# Fitting a nanobody to a CENP-V/GFA domain protein

The surface this nanobody covers is a patch of strands edged by loops, on a CENP-V/GFA domain-containing protein from Pseudomonadota. Hydrophobic side chains lie there alongside acidic and polar ones. Every structure here is computed, and every change in binding is a prediction rather than a measurement.

Target sequence: MQYKGSCHCGKLTFIAQGELTEALSCNCSICQKKGSLLWFLPQSEVEITVEDDTQATYQFNKHVIEHHFCKVCGIHPYAMGVDPQGNTICAINVRCIDDLELESIKINHFDGRSV

Starting nanobody: QVQLQESGGGLVMTGGSLRLSCAVSGRVRSVAIVAWFRQAPGKEREFVSGMDFILHTIYSADSVKDRFTISRDKTKNTVYLQMNSLKPEDTAVYYCAARRRPLYVNIEDEEDYDYWGQGTQVTVSS

Here is the predicted structure of the unmutated complex.
Amino acid sequence: MQYKGSCHCGKLTFIAQGELTEALSCNCSICQKKGSLLWFLPQSEVEITVEDDTQATYQFNKHVIEHHFCKVCGIHPYAMGVDPQGNTICAINVRCIDDLELESIKINHFDGRSV
Amino acid sequence: QVQLQESGGGLVMTGGSLRLSCAVSGRVRSVAIVAWFRQAPGKEREFVSGMDFILHTIYSADSVKDRFTISRDKTKNTVYLQMNSLKPEDTAVYYCAARRRPLYVNIEDEEDYDYWGQGTQVTVSS
Repeated sequence: MQYKGSCHCGKLTFIAQGELTEALSCNCSICQKKGSLLWFLPQSEVEITVEDDTQATYQFNKHVIEHHFCKVCGIHPYAMGVDPQGNTICAINVRCIDDLELESIKINHFDGRSV
Repeated sequence: QVQLQESGGGLVMTGGSLRLSCAVSGRVRSVAIVAWFRQAPGKEREFVSGMDFILHTIYSADSVKDRFTISRDKTKNTVYLQMNSLKPEDTAVYYCAARRRPLYVNIEDEEDYDYWGQGTQVTVSS
């Protein structure tokens, strides 16, 4: 199934290919502030388009996760990380997916406050 | 915060099967990965198989991937290791370990596991 989304102003867009039946709600320090609901899939299944060089990246700690956001509207549509085998994986903020009915998705709660 | 209790070890003949259980209790929602490690006498502890609860993926060492299957009963918060076609080389203490960090850590690196069980002995006889 193909899903399209963007930041609010449209300058960061993505096309993600996969099965979206559930998303992760994490309460770690950054996730709590962002309010993101995360859908993880291989980077190869995600096509990202950045207009006018508007993507900025925030990293903290050991550079484990690249938190990408739009410099114009401030929205965080996706982040990049690495799976347990070292492969690049994308975390899509499903709140940024066009026309998605969030009630159709199971929300799994993960307690990330201690990580 | 998180407690792990292994069970199911024992003595079995070559070619036999055992199922190990790892009961997870406490703050189970903070656990991203559960894995089995083993340590034979005189050897370093090595990764056997692990399950990533966030990505819904399973990882197994090449030496066991055709014989061992990891699974989870979420209602019981229990992770199982089904060990088939056992060999004398599988003789070891098997440990269950749990990790909170979900990403960018090699699943095989024991140093990144926060909680460990006491271990259960598996002995495979000729």

Residues are numbered sequentially along each chain, not by an antibody scheme. Of the binder's three binding loops, CDR1 lies against target F110 and D111, CDR2 covers target L24, F40 and I89, and CDR3 reaches target I65, P84 and S114. Each round makes substitutions in the template, meaning the best binder so far.

## CDR3 and the hydrophobic patch

The first round changes R to K at position 29, Y to W at 59, R to Y at 100 and N to S at 106. Binder R29 shares a backbone hydrogen bond with target D111, Y59 rests on target P84 and Q85, R100 hydrogen-bonds to target S114, and N106 grazes target P84. True or false: this costs some binding?

True, predicted binding is lost. The variant cannot be placed reliably on the target, so no single substitution can be blamed.

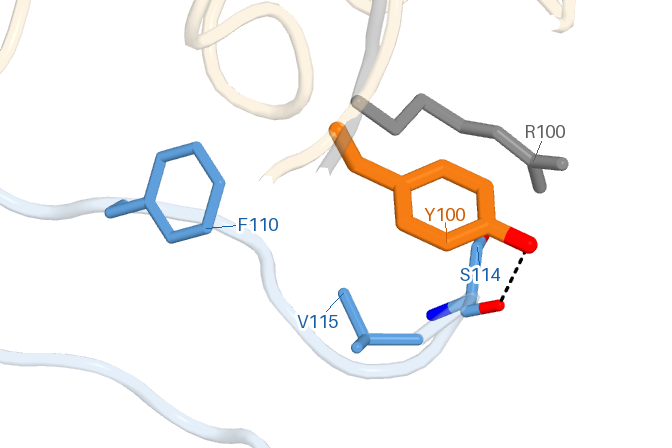
R to Y at position 100 near target F110, S114 and V115, with the old side chain gray, the new one orange and the target's residues blue. Each close-up shows one of several predicted models, with close polar atoms joined by dashes; the text goes by what most predictions agree on, which may be fewer bonds.

In CDR2, L55 sits against target F40, D83 and I89. Is binding preserved with L to M at position 55?

No, predicted binding is reduced, and the pose is uncertain. In this template, flexible methionine may fit the patch less well than branched leucine.

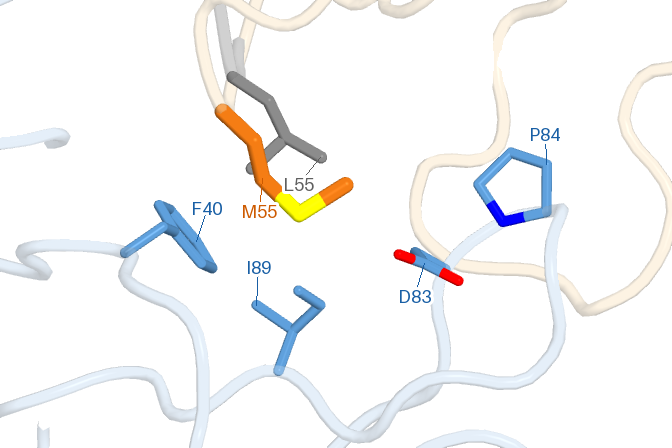
L to M at position 55, beside target F40, D83 and I89.

Next come Y to R at position 59, R to G at 99 and Y to W at 104. Binder Y59 lies on target P84 and Q85, while R99 only brushes target P84, and Y104 target V82 and D83. Does this favour binding or disfavour it?

The prediction disfavours it. No dependable structure emerges to show why.

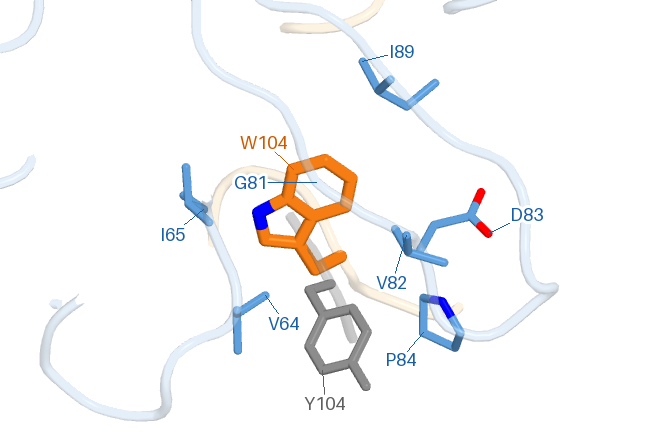
Y to W at position 104, with target V64, I65, V82 and D83.

Now take S to P at position 30, Y to E at 104, V to A at 105 and I to V at 107. Binder S30 touches target D111, Y104 and V105 skim the target's V82 to P84 stretch, and I107 holds target P84 through packing and a backbone hydrogen bond. Put plainly, does the set help or harm?

It harms predicted binding and leaves the placement unclear. Proline may constrain CDR1, or glutamate may sit badly near acidic target D83.

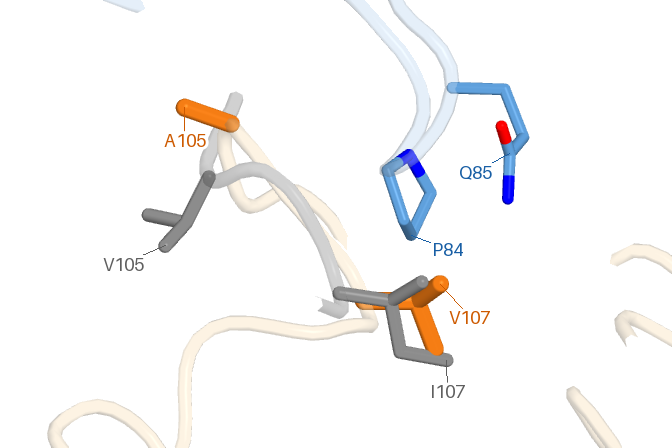
V to A at position 105 and I to V at 107, near target P84 and Q85.

## Around target F110, S114 and P84

Binder A32 rests against target F110. Does A to G at position 32 reduce affinity?

Yes, it reduces predicted affinity, and no firm pose results. Glycine removes a methyl group and loosens the backbone, and either effect could matter.

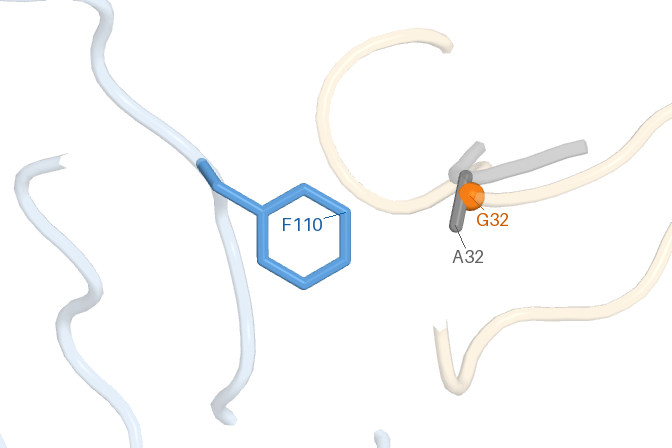
A to G at position 32, beside target F110.

Another round tries A to W at position 32, R to Y at 99, Y to V at 104 and I to F at 107. Binder A32 and I107 press on target F110 and P84 respectively, while R99 and Y104 hardly reach the target. True or false: binding suffers?

True, it is expected to weaken. The geometry is unresolved, though large rings may crowd places where smaller groups already fit.

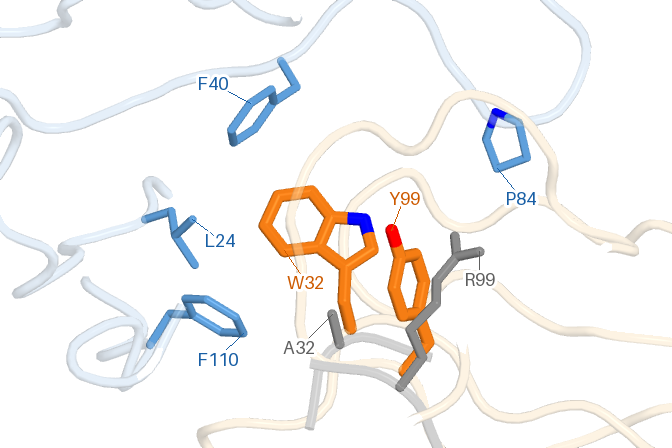
A to W at position 32 and R to Y at 99, with target L24, F40, P84 and F110.

Consider R to S at position 100, N to D at 106 and D to E at 112. Binder R100 bonds to target S114, N106 brushes target P84, and D112 has no lasting partner. Is binding preserved?

No, computed binding drops, without a trustworthy pose. One possibility is that serine is too short to reach target S114.

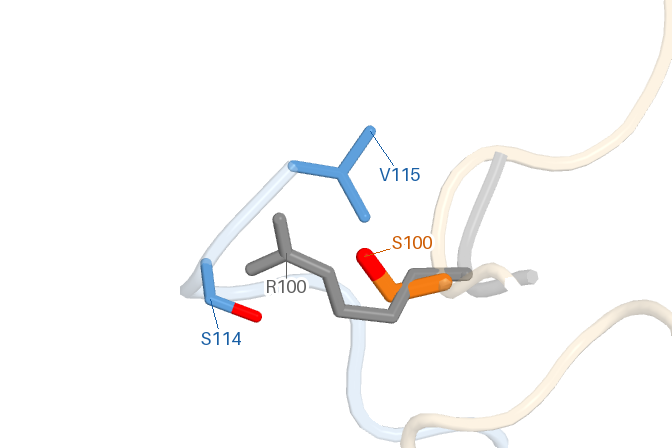
R to S at position 100, near target S114 and V115.

Binder R99 makes only glancing contact with target P84. Does R to D at position 99 favour binding or disfavour it?

The prediction favours it by a large margin, and this becomes the template. Binder D99 has no steady target contact, but Y104 now packs against and hydrogen-bonds to target K62, and binder R27 bonds to target S114. Binder K74 also no longer sits close to the like charge of target K106.

The effect is probably indirect. Putting an acid into a run of three arginines may ease repulsion within CDR3 and help the loop settle.

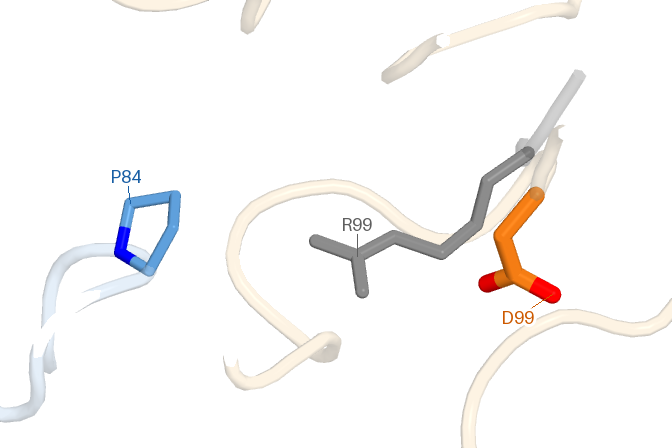
R to D at position 99, with target P84.

## CDR1 and the polar contacts

On the D99 template come S to N at position 30, A to N at 32 and Y to F at 59. The old residues touch target D111, F110 and the P84–Q85 pair, respectively. Do these substitutions help or harm?

They harm predicted binding greatly, and the binder finds no reliable placement. Polar asparagine may be a poor partner for the ring of target F110.

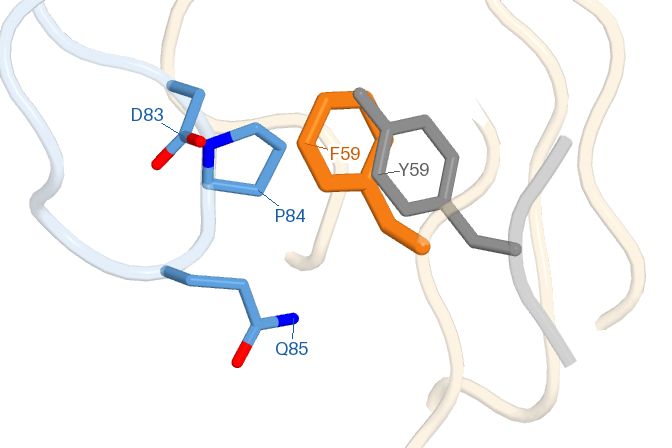
Y to F at position 59, near target D83, P84 and Q85.

The next set is R to S at position 27, D to E at 52 and Y to H at 104. Binder R27 bonds to target S114, D52 lies against target P84, and Y104 engages target K62. Does the set reduce affinity?

Yes, predicted affinity falls sharply. All three positions make contacts, and the modelled complex is too uncertain to say which matters most.

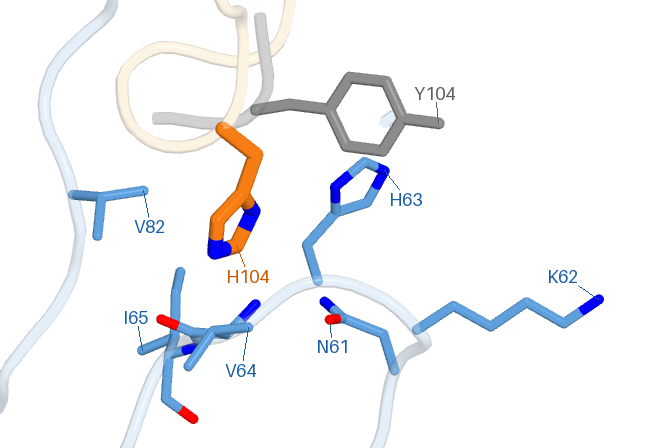
Y to H at position 104, with target K62, V64, I65 and V82.

Now try R to K at position 100, N to T at 106 and E to D at 108. Binder R100 touches and hydrogen-bonds to target S114, N106 grazes target P84, and E108 has no stable contact. True or false: this costs binding?

False, predicted binding improves, and all three join the template. Binder K100 keeps a hydrogen bond to target S114, while T106 and D108 stay peripheral. Binder P102 gains contact with target V115, although R27 loses its bond to target S114 and Y104 its packing on target K62. These shifts do not clearly explain the gain.

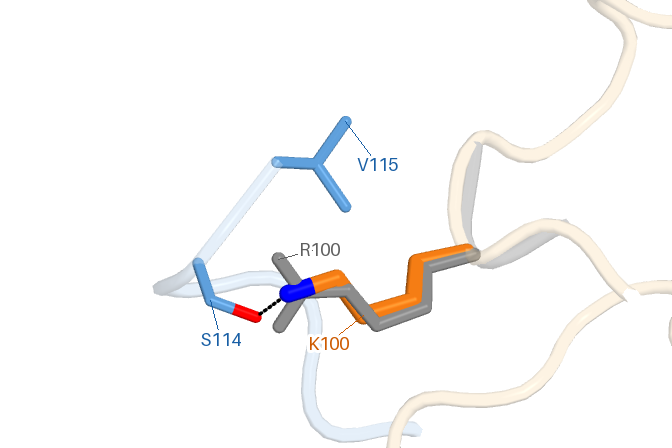
R to K at position 100, beside target S114 and V115.

## The target loop from D111 to V115

This round makes R to S at position 27, R to E at 101, P to N at 102 and I to L at 107. Binder R27 skims target S114, R101 and P102 meet target V115, P102 also meets target F110, and I107 holds target P84. Is binding preserved?

No, it is predicted to be much reduced, with no clear pose. Reversing a charge and removing a proline side by side may reshape CDR3.

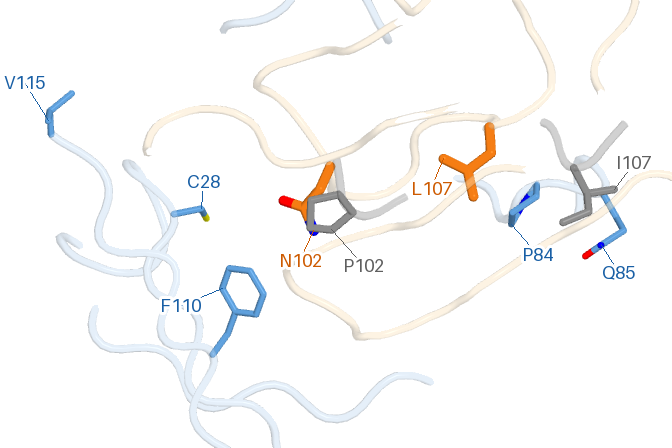
P to N at position 102 and I to L at 107, with target P84, Q85, F110 and V115.

Take R to L at position 29, D to V at 99, T to N at 106 and E to D at 111. Binder R29 bonds through its backbone to target D111, T106 brushes target P84, and the other two lack steady contacts. Is binding favoured or disfavoured?

It is strongly disfavoured in the prediction. Binder L29 keeps the backbone bond and Y104 gains contact with target V64, while D52 leaves target P84. Losing the acid at binder position 99 is a plausible cause, given its earlier effect, but it is not isolated here.

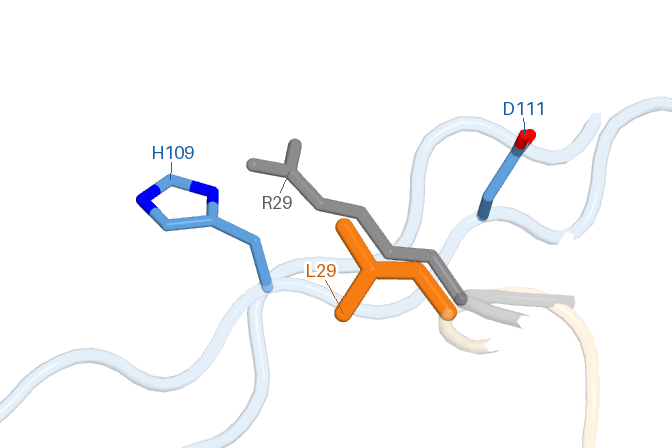
R to L at position 29, near target H109 and D111.

Next are R to V at position 29, V to F at 31, H to Y at 56 and R to M at 101. Binder R29 pairs with the backbone of target D111, and R101 leans on target V115. Binder V31 scarcely reaches target F110, and H56 target E22 and N108. Does the combination help or harm?

It harms computed binding badly. With no credible pose, the cause stays open.

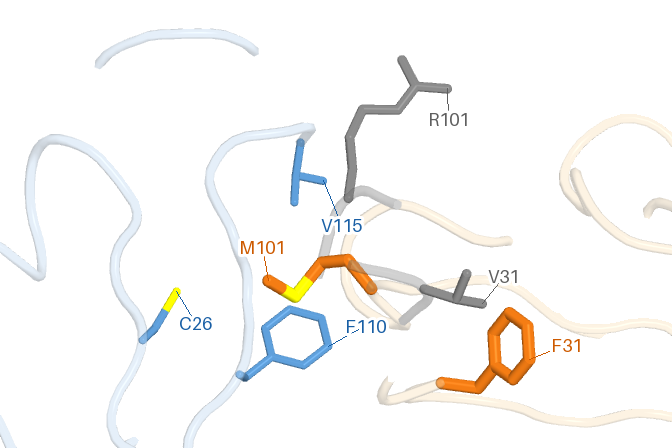
R to M at position 101 and V to F at 31, with target C26, F110 and V115.

## The strands around target F40, V82 and I89

Consider I to L at position 33, L to M at 55, T to R at 57 and P to F at 102. Binder I33 touches target P84, L55 covers target F40, D83 and I89, T57 has no regular partner, and P102 lies on target F110 and V115. Does this reduce affinity?

No, it raises predicted affinity, and all four enter the template. Binder R57 forms a salt bridge with target D83, and F102 settles against target F40, P84 and I89. Binder M55 contacts target F40, L41 and I89, and H56 bonds to target E22. In exchange, binder positions 33, 52 and 59 ease away from target P84, and R101 from target V115.

A matched charge pair and a ring on hydrophobic surface could explain the gain, though neither is tested alone. Methionine at 55 loses by itself in the starting design, so it may depend on its neighbours or simply be carried by them.

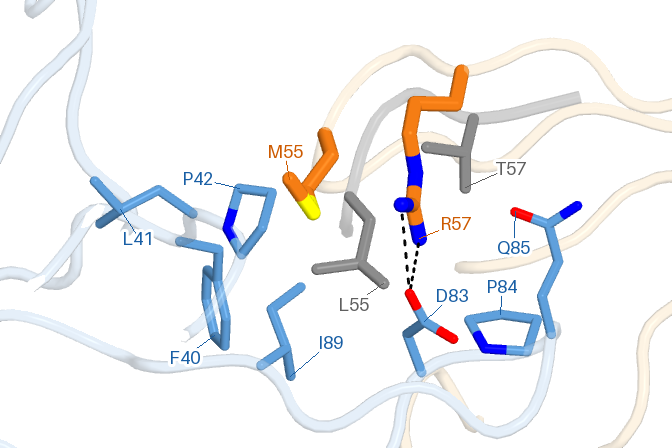
L to M at position 55 and T to R at 57, with target F40, L41, D83 and I89.

Then come R to N at position 27, L to K at 33 and L to Q at 103. Binder R27 forms a salt bridge with target D111, L33 grazes target P84, and L103 rests on target I65 and G81. True or false: some binding is lost?

True, and the predicted loss is large. Binder N27 offers target D111 only a hydrogen bond, S30 loses its bond to that residue's backbone, and K33 finds no steady partner. Binder Q103 touches target I65 and I89 and bonds to the backbone of target V82, which apparently does not make up for the other changes.

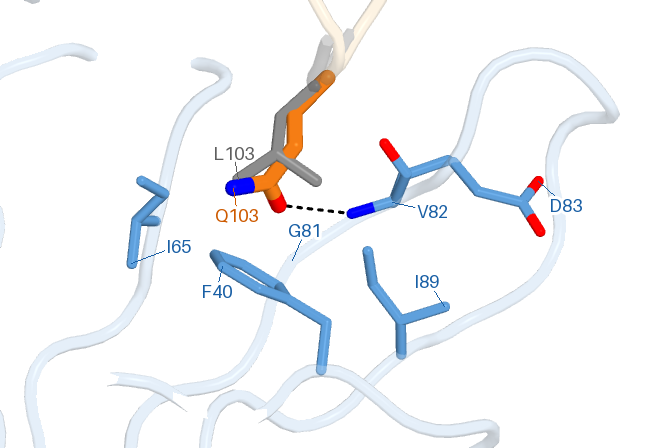
L to Q at position 103, among target I65, G81, V82 and I89.

Another set is R to A at position 29, Y to K at 59, K to R at 100 and Y to V at 104. Binder R29, Y59 and K100 meet target D111, Q85 and S114, respectively. Binder Y104 now nestles among target V64, I65, G81 and V82, bonding to the backbones of both valines. Is binding preserved?

No, modelled binding falls steeply and the pose is doubtful. Valine at 104 probably cannot span the surface that tyrosine covers, although the other substitutions may contribute.

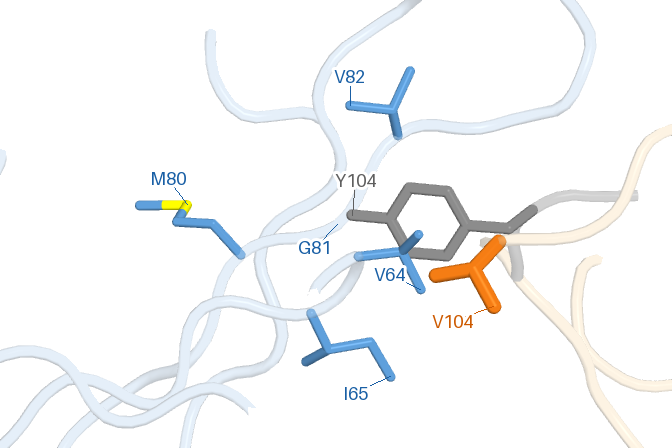
Y to V at position 104, with target V64, I65, G81 and V82.

Now take R to K at position 29, F to Y at 102 and Y to K at 104. Binder R29 bonds to the backbone of target D111, F102 covers target F40, P84 and I89, and Y104 bridges target V64 and V82. Does this favour binding or disfavour it?

The prediction disfavours it heavily. Binder K29 keeps the backbone bond, but Y102 loses target F40, K104 retains only target V64, and I54 leaves target L24. The more polar side chains at 102 and 104 likely suit this hydrophobic surface less well.

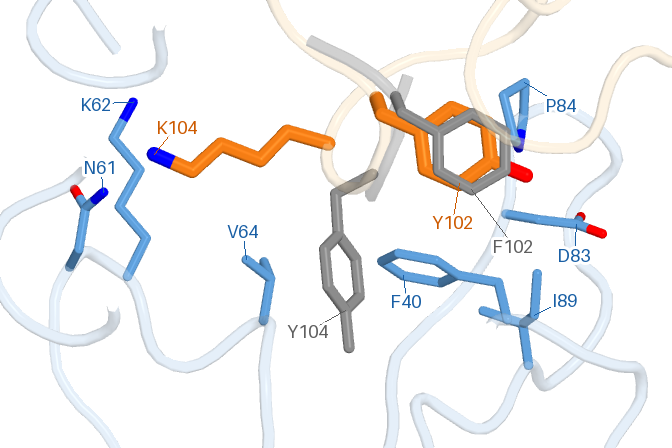
Y to K at position 104 and F to Y at 102, with target F40, V64, P84 and I89.

## The whole interface

The best design overall comes from round 15 and is predicted to bind far better than the start. It carries D99 from round 8, K100, T106 and D108 from round 11, and its own L33, M55, R57 and F102.

Final nanobody: QVQLQESGGGLVMTGGSLRLSCAVSGRVRSVALVAWFRQAPGKEREFVSGMDFIMHRIYSADSVKDRFTISRDKTKNTVYLQMNSLKPEDTAVYYCAADKRFLYVTIDDEEDYDYWGQGTQVTVSS

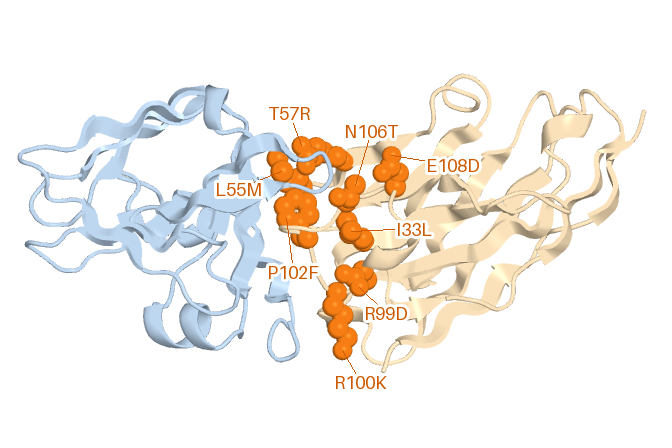
The final complex, with the target pale blue, the binder pale orange and side chains that differ from the start as orange spheres.

The predictions favour a binder that covers the target's hydrophobic surface with nonpolar or aromatic side chains. Binder A32 and I54 meet target F110, M55 and F102 cover target F40 and I89, and L103 and Y104 lie around target I65. Backbone hydrogen bonds tie binder positions 29, 104 and 107 to target D111, V82 and P84.

Around that centre, they favour complementary polar groups: binder R27 and S30 for target D111, H56 for target E22, R57 for target D83 and K100 for target S114. They also strongly favour aspartate over arginine at binder position 99, even without a steady contact.

They argue against glycine at binder position 32 and against methionine at 55 as a lone change to the starting design. Less certainly, because these substitutions come in groups, they discourage larger residues at 32, removing the positive charge at 27, adding polarity at 102 or 103, and replacing binder Y104 or I107.